# Editing a helical minibinder against a YlbF family regulator

Target, a YlbF family regulator from a Bacillota bacterium (possibly one domain of it): MNEKTLKSLNEFLIALNNDERIIELKKKEENLSSKEVEELSRKMNLASSLYEEDLSRYGFSSPLSIENRKKLHKAKLELDSNENVKEYMQSYLKVKELYSKIDEIIFSSFRNKDKYKC

Starting binder: MSKEELKKQAKKAKKKVRSLPVGSSSKKLVKALKKIIDIIIELLAQNPEAARKFVKEVFRAMRENRKLPEE

A model of the two together, with the target as the first chain:
């Protein structure tokens, strides 16, 4: 029983790691190491840090927090418009869908949950 | 929990494996997932607490193996 369950879990994890969607995601992650993407990411991280600091000090509705939220949004849009980032996100969404479907299947086998009736 | 209810539950879950987004290398994943389902149903018939622990371990291992909610 314990060895059978452990063996089956390991086989599942190996099969998951060898899935083409997981392999593709890893390849797209490597493409995020470009200098352009690193600069865009650093810009977004800085904007996020400034926004979080100003939100903590002045509140959500302050003019400074509103201005910094706009700057964070613009920085995120610039990053998300990069072609390597777009390709990564497309691959990420396929893996997220896969994990979501696996979650649903496992829950249906474990619990008689009404989530699937809708 | 009757054996017949558990068998219906297993068939329903295995049927849902067909809804996975299928690639050419997905056969091993499908087979492994069906084995996971069979173990869950077997544990539910014997000891529901063991089934819950196994399901928690499967979910934990999936998330540690690939952290999808990154950023």
């Amino acid at each position: 029983m314990n060895e059978k369950t452990l063996k089956s879990l390991n086989e599942f994890l190996i099969a998951l790691n060898n899935d083409e969607r997981i392999i593709e995601l890893k390849k797209k992650e490597e493409n995020l190491s470009s200098k352009e993407v690193e600069e865009l990411s650093r810009k977004m991280n800085l904007a996020s840090s400034l926004y979080e600091e100003d939100l903590s000090r002045y509140g959500f509705s302050s003019p400074l927090s509103i201005e910094n939220r706009k700057k964070l949004h613009k920085a995120k849009l610039e990053l998300d418009s990069n072609e390597n980032v777009k390709e990564y996100m497309q691959s990420y969404l396929k893996v997220k869908e896969l994990y979501s479907k696996i979650d649903e299947i496992i829950f249906s086998s474990f619990r008689n949950k009404d989530k699937y009736k809708c | 929990m009757s054996k017949e209810e558990l068998k219906k539950q297993a068939k329903k879950a295995k049927k849902k494996v067909r809804s996975l987004p299928v690639g050419s290398s997905s056969k091993k994943l499908v087979k492994a997932l069906k084995k996971i389902i069979d173990i869950i149903i077997e544990l539910l018939a014997q000891n529901p607490e063991a089934a819950r622990k196994f399901v928690k371990e499967v979910f934990r291992a999936m998330r540690e193996n690939r952290k999808l909610p990154e950023e």

The site was a largely helical surface, with hydrophobic target residues such as L9, F12, I102, I105, I106 and F110 bordered by charged ones. Binder helix 1 lay along target I105 and S109, helix 2 covered target F12, and helix 3 ran from target F110 toward Y92. All structures and binding effects described here were computed, and none was measured in a laboratory.

## Round 1: K16->I/R52->Y/R66->N/L68->V

Binder K16 touched target I105, and R52 target F110. R66 formed a salt bridge with target E29, while L68 lay against target Y92, V95, K96 and Y99. Predicted affinity hardly moved, so the starting design stayed. N66 exchanged the salt bridge for a hydrogen bond to target Y99, and V68 reached only target V95 and Y99, suggesting that the lost contacts were replaceable.

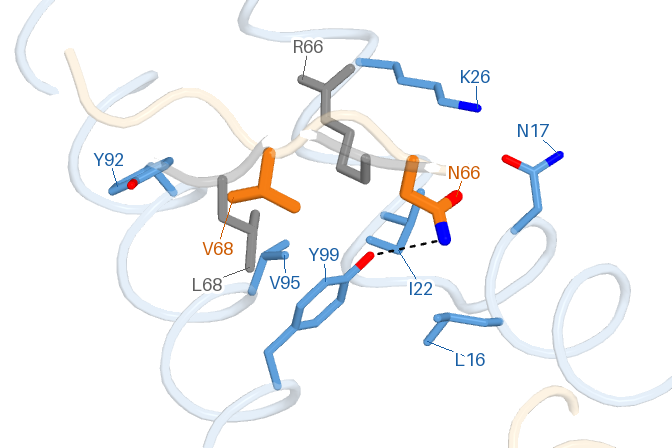
R66->N/L68->V near target I22, V95 and Y99, with old side chains gray, new ones orange and target residues blue. Only one of the repeated predictions is pictured each time, with dashes for its possible hydrogen bonds; some don't hold up in repeat predictions, and the text doesn't count them.

## Round 2: L29->K/L33->E/E42->S/F54->Y

Binder L29 and L33 both pressed against target F12, E42 paired with target K4, and F54 touched target T5. The edits were predicted to weaken binding greatly and were dropped. No reliable pose emerged. Burying two charges in a hydrophobic patch was the likeliest cause, though neither was tested alone.

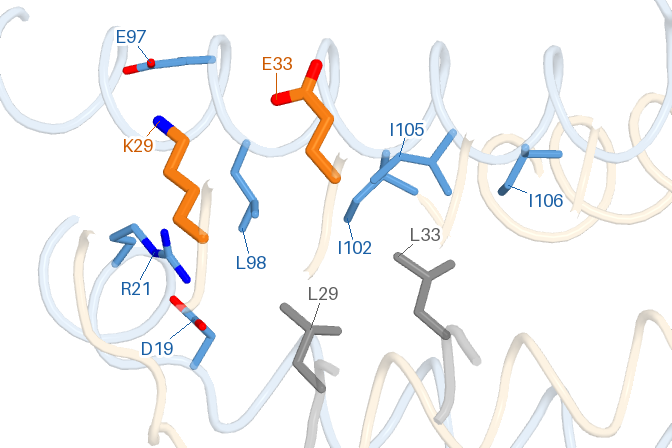
L33->E/L29->K overlaid on the earlier pose, near target L98, I102, I105 and I106.

## Round 3: L20->F/K28->Y/I40->V

Binder loop residue L20 rested on target K101 and I105, K28 grazed target A15, and I40 met target F110. The modelled interaction was about as strong as before, and the starting design was retained. F20 additionally reached target L98 and I102, while the other two positions kept their partners. The extra packing brought no evident net benefit.

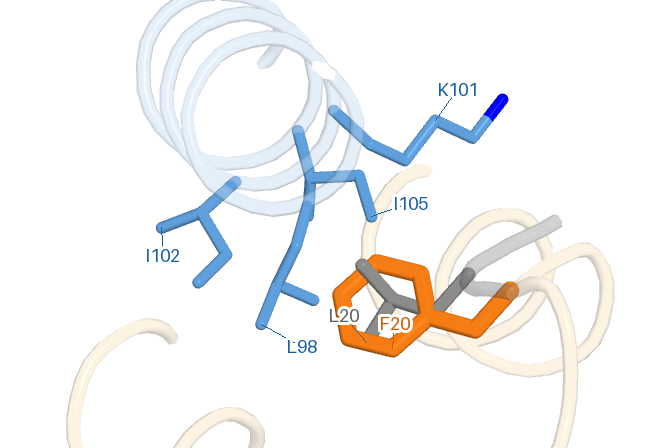
L20->F beside target L98, K101, I102 and I105.

## Round 4: L68->N/P69->S/E70->I

At the end of binder helix 3, L68 contacted the patch around target V95, P69 brushed target Y92, and E70 had no stable partner. This set was expected to enhance affinity and became the best design so far. N68 left the surface, I70 settled on target Y92, and S69 and N65 formed hydrogen bonds to target N17 and Y99, respectively. Moving the hydrophobic anchor along the chain may have made room for these polar contacts.

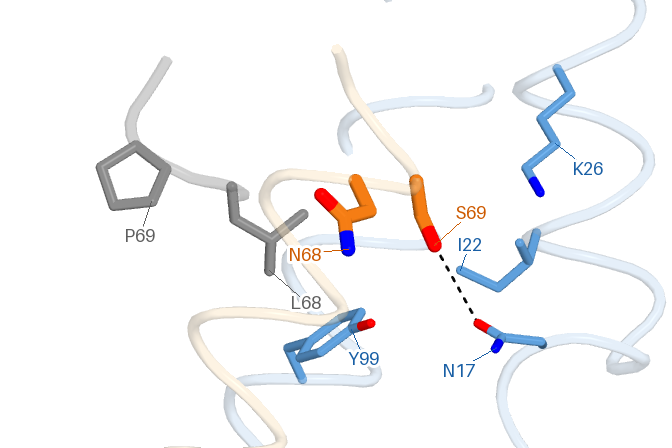
P69->S/L68->N near target N17 and Y99, with the old binder overlaid on the new pose.

## Round 5: V17->A/A51->Q/A61->E

Binder V17 touched target I105, A51 skimmed target F110, and A61 sat against target L9 and L13. Predicted affinity decreased sharply, and the edits were discarded. The binder could not be placed reliably, perhaps because glutamate was too large and too charged for a spot against two leucines.

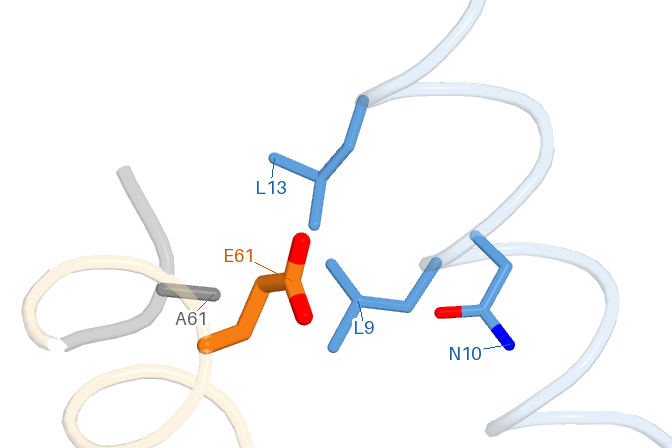
A61->E overlaid on the earlier pose, near target L9, N10 and L13.

## Round 6: S26->E/I36->V/E57->G/M62->N

Binder S26 hydrogen-bonded to target R21, I36 touched target S8 and F12, and E57 met target M1. M62 nestled among target F12, Y99 and I102. The modelled interaction got much weaker, and the set was rejected. With no dependable pose, the cause was uncertain: asparagine probably suited the hydrophobic pocket poorly, and glycine may have loosened helix 3.

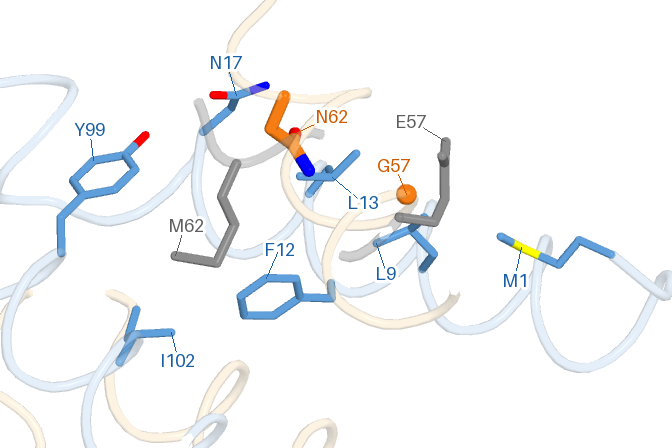
M62->N/E57->G overlaid on the earlier pose, near target M1, F12, Y99 and I102.

## Round 7: A10->V/A13->K/I36->V/M62->L

Binder A10 had no lasting contact, A13 touched target S109, and I36 and M62 both bordered target F12. The combination was predicted to strengthen binding and was carried forward as the best design so far.

L62 kept the methionine's partners and added target F107. K13 hydrogen-bonded to target S109 and the backbone of target I105 and I106, and K16 gained a salt bridge to target E104. Contacts at positions 10 and 36 were unchanged. A snugger hydrophobic fit, the new polar bonds or both could have been responsible.

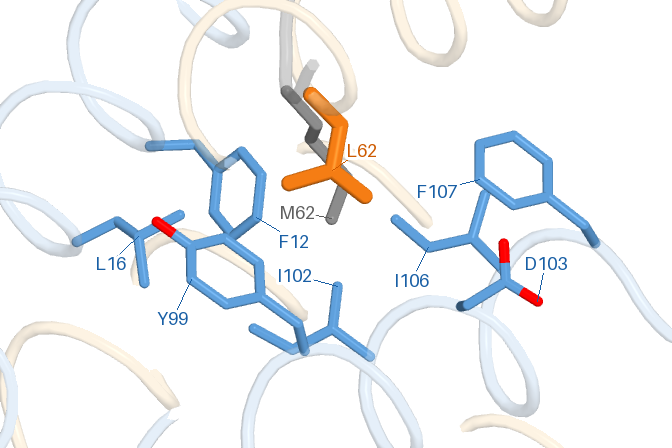
M62->L among target F12, Y99, I102 and F107.

## Round 8: K28->R/K35->R/F59->L

Binder K28 grazed target A15, K35 paired with target E11, and F59 leaned on target F107. Predicted affinity stayed level, so the round 7 design remained. R35 preserved the salt bridge, and L59 moved to target I106. K13 lost its hydrogen bonds, so either they mattered little or new packing elsewhere compensated.

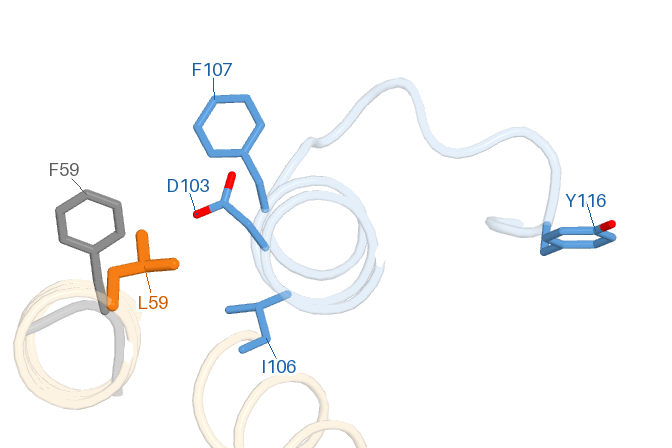
F59->L near target I106 and F107.

## Round 9: R52->Y/F54->L/R66->N

In binder helix 3, R52 had no regular partner, F54 spanned target M1, T5 and L9, and R66 touched target Y99. These edits were expected to reduce affinity greatly and were not kept. L54 no longer reached target L9, and helices 1 and 2 also lost contacts. Because the other two edits had been tolerated in round 1, suspicion fell on losing the aromatic ring, although the background differed.

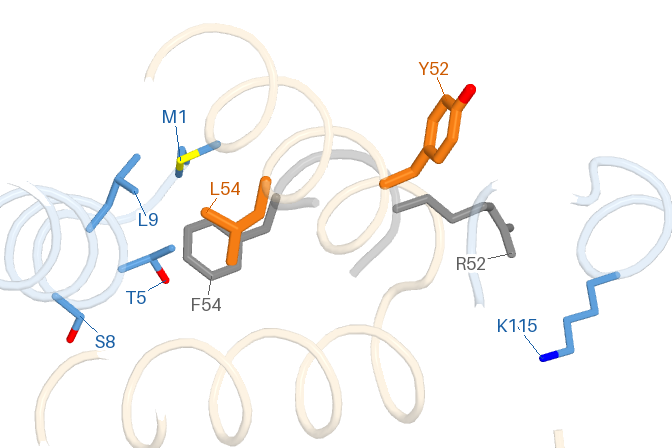
F54->L/R52->Y with target M1, T5, L9 and K115.

## Round 10: V17->A/I39->M/A61->G

Binder V17, I39 and A61 touched target I105, K4 and L9, respectively. The modelled interaction got weaker, and the variant was set aside. M39 added target T5, but A17 and G61 made only glancing contact, and P21 lost its hold on target R21 and K101. Trimming two small hydrophobic side chains plausibly cost more than methionine returned.

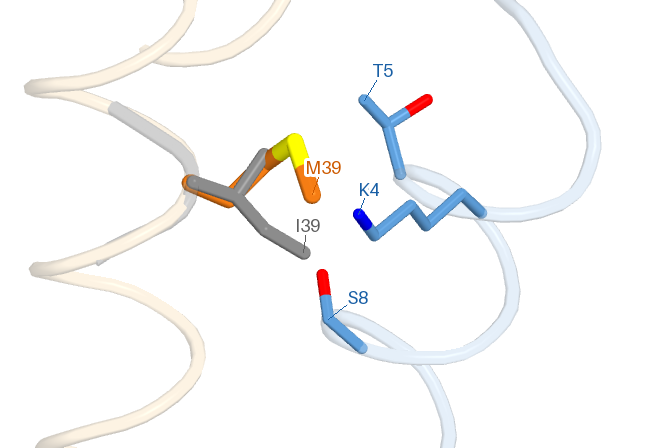
I39->M beside target K4, T5 and S8.

## Round 11: I40->K/K56->Y/E57->V

Binder I40 lay against target F110, K56 had no persistent contact, and E57 touched target M1. Predicted affinity decreased, leaving the best design so far unchanged. K40 still met target F110 and hydrogen-bonded to target S109 and the I106 backbone, but K13 lost those same bonds. The lysines apparently competed, so the added charge near hydrophobic residues may have bought little.

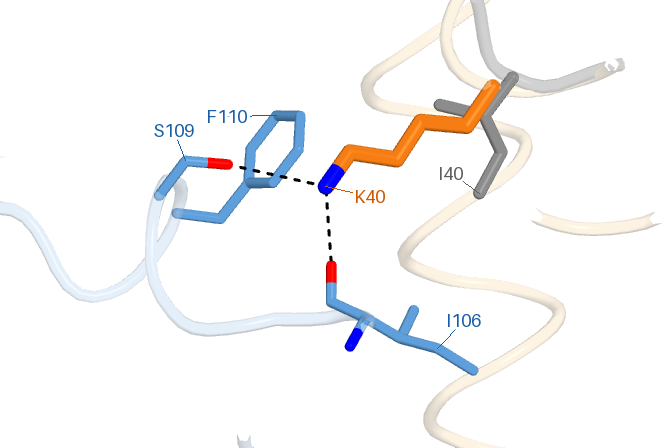
I40->K near target I106, S109 and F110.

## Round 12: L29->Y/I39->Q/N65->F

Binder L29 sat among target F12, A15, L16 and L98, I39 touched target K4, and N65 hydrogen-bonded to target N17 and Y99. The set was predicted to weaken binding and was dropped. The binder shifted, F65 could not make the asparagine's hydrogen bonds, and K13 lost its own. The bulkier rings may have pushed the helices out of position.

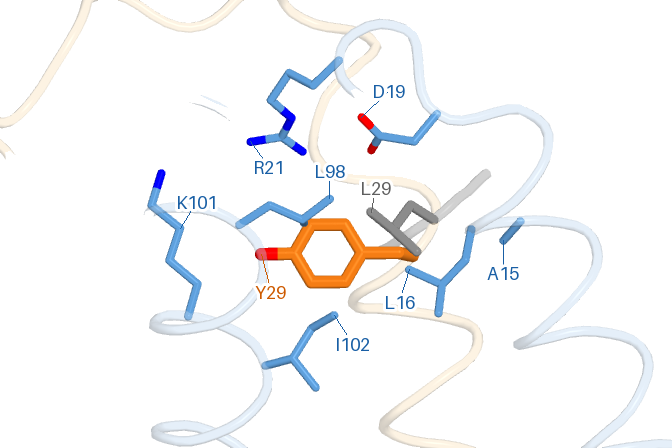
L29->Y near target A15, L16, L98 and I102.

## Round 13: V17->W/A32->V/F54->Q

Binder V17 contacted target I105, A32 faced target F12, and F54 covered target M1, T5 and L9. A large decrease in predicted affinity ruled this variant out. It had no trustworthy pose. Losing the F54 ring fitted the pattern of round 9, but crowding at positions 17 or 32 was also possible.

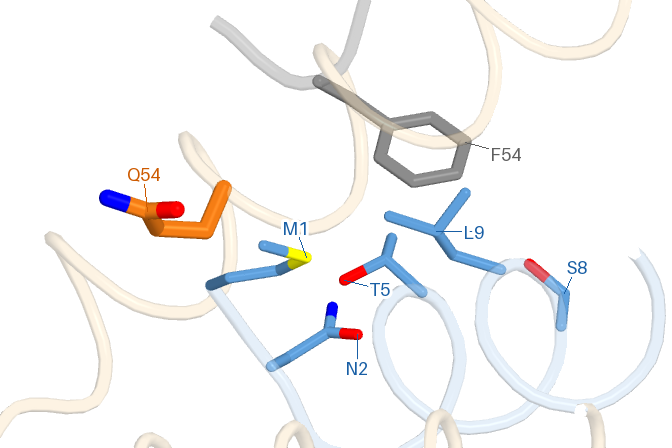
F54->Q overlaid on the earlier pose, near target M1, T5 and L9.

## Round 14: S24->P/S26->G/I37->L/I70->L

Binder S24 and I37 only brushed target E20 and I105, respectively. S26 hydrogen-bonded to target R21, and I70 lay on target L25, Y92 and V95. Affinity was expected to stay much the same, and the edits were not adopted. G26 lost the hydrogen bond, L70 kept target Y92 and V95, and K16 lost its salt bridge. New helix 1 contacts with target F110 may have offset the losses.

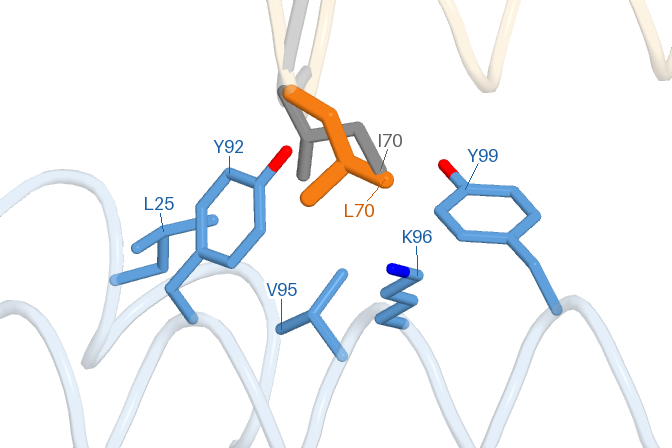
I70->L near target L25, Y92 and V95.

## Round 15: F54->L/F59->A/L62->K

Along binder helix 3, F54 reached target L9, F59 met target F107, and L62 filled the pocket beside target F12. The modelled interaction got far weaker, and the edits were abandoned. No convincing pose was found. Shrinking two aromatic residues while charging the pocket probably undid much of this helix's hydrophobic face.

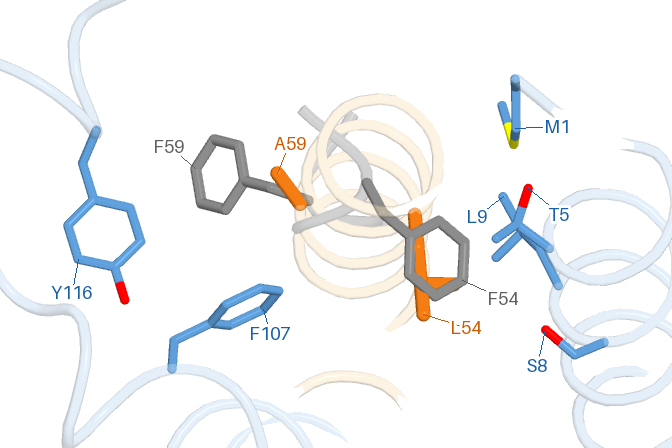
F54->L/F59->A overlaid on the earlier pose, near target T5, L9 and F107.

## Round 16: P21->D/L43->F/E57->D

Binder P21 touched target K101 and hydrogen-bonded through its backbone to target R21. L43 grazed target T5, and E57 met target M1. The edits were expected to reduce affinity markedly and were rejected. Neither aspartate held a contact, F43 merely brushed target M1, and the pose moved. Proline's rigidity may have been holding the loop in shape, though its role was not isolated.

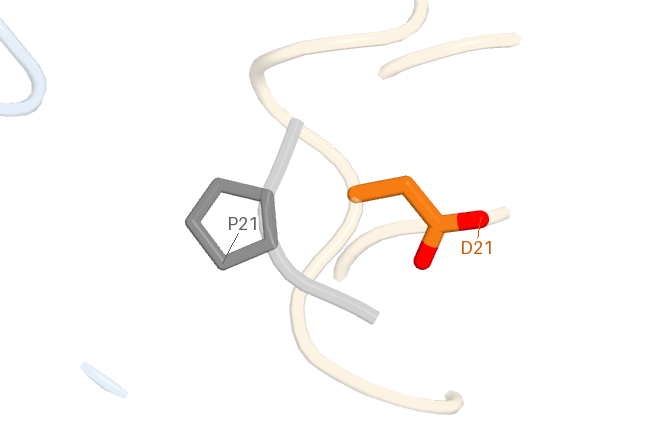
P21->D, with the old binder overlaid on the new pose.

## The final design: A10->V/A13->K/I36->V/M62->L/L68->N/P69->S/E70->I

The best design overall combined the edits of rounds 4 and 7. It was predicted to bind more strongly than the start, with a confidently modelled interface.

Final binder: MSKEELKKQVKKKKKKVRSLPVGSSSKKLVKALKKVIDIIIELLAQNPEAARKFVKEVFRALRENRKNSIE

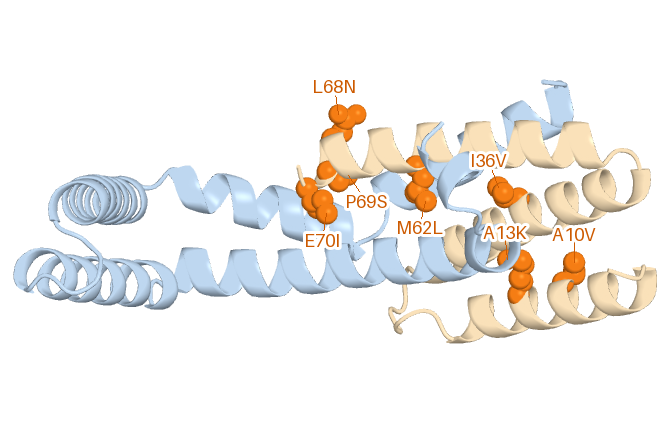
The final complex, with the target pale blue, the binder pale orange and side chains that differ from the start as orange spheres.

## What this target wants from a binder

The predictions favored a hydrophobic core, with binder L29, L33 and L62 around target F12, an aromatic F54 over target M1, T5 and L9, and a small A61 beside target L9. Nonpolar side chains extended it: V17 on target I105, I40 and L44 on target F110, and isoleucine or leucine at binder position 70 near target Y92.

Around that core, the favored design had N65 and S69 hydrogen-bonding to target Y99, K13 near target S109, a positive residue at 35 facing target E11, and P21 in the loop. Some polar contacts could be lost without a net predicted cost.

The predictions disfavored sets that put charged or polar residues into the core, replaced F54, V17, A61 or P21, added a lysine at 40, or placed large rings at 29 and 65. Since every round combined edits, these preferences for individual positions remained inferences.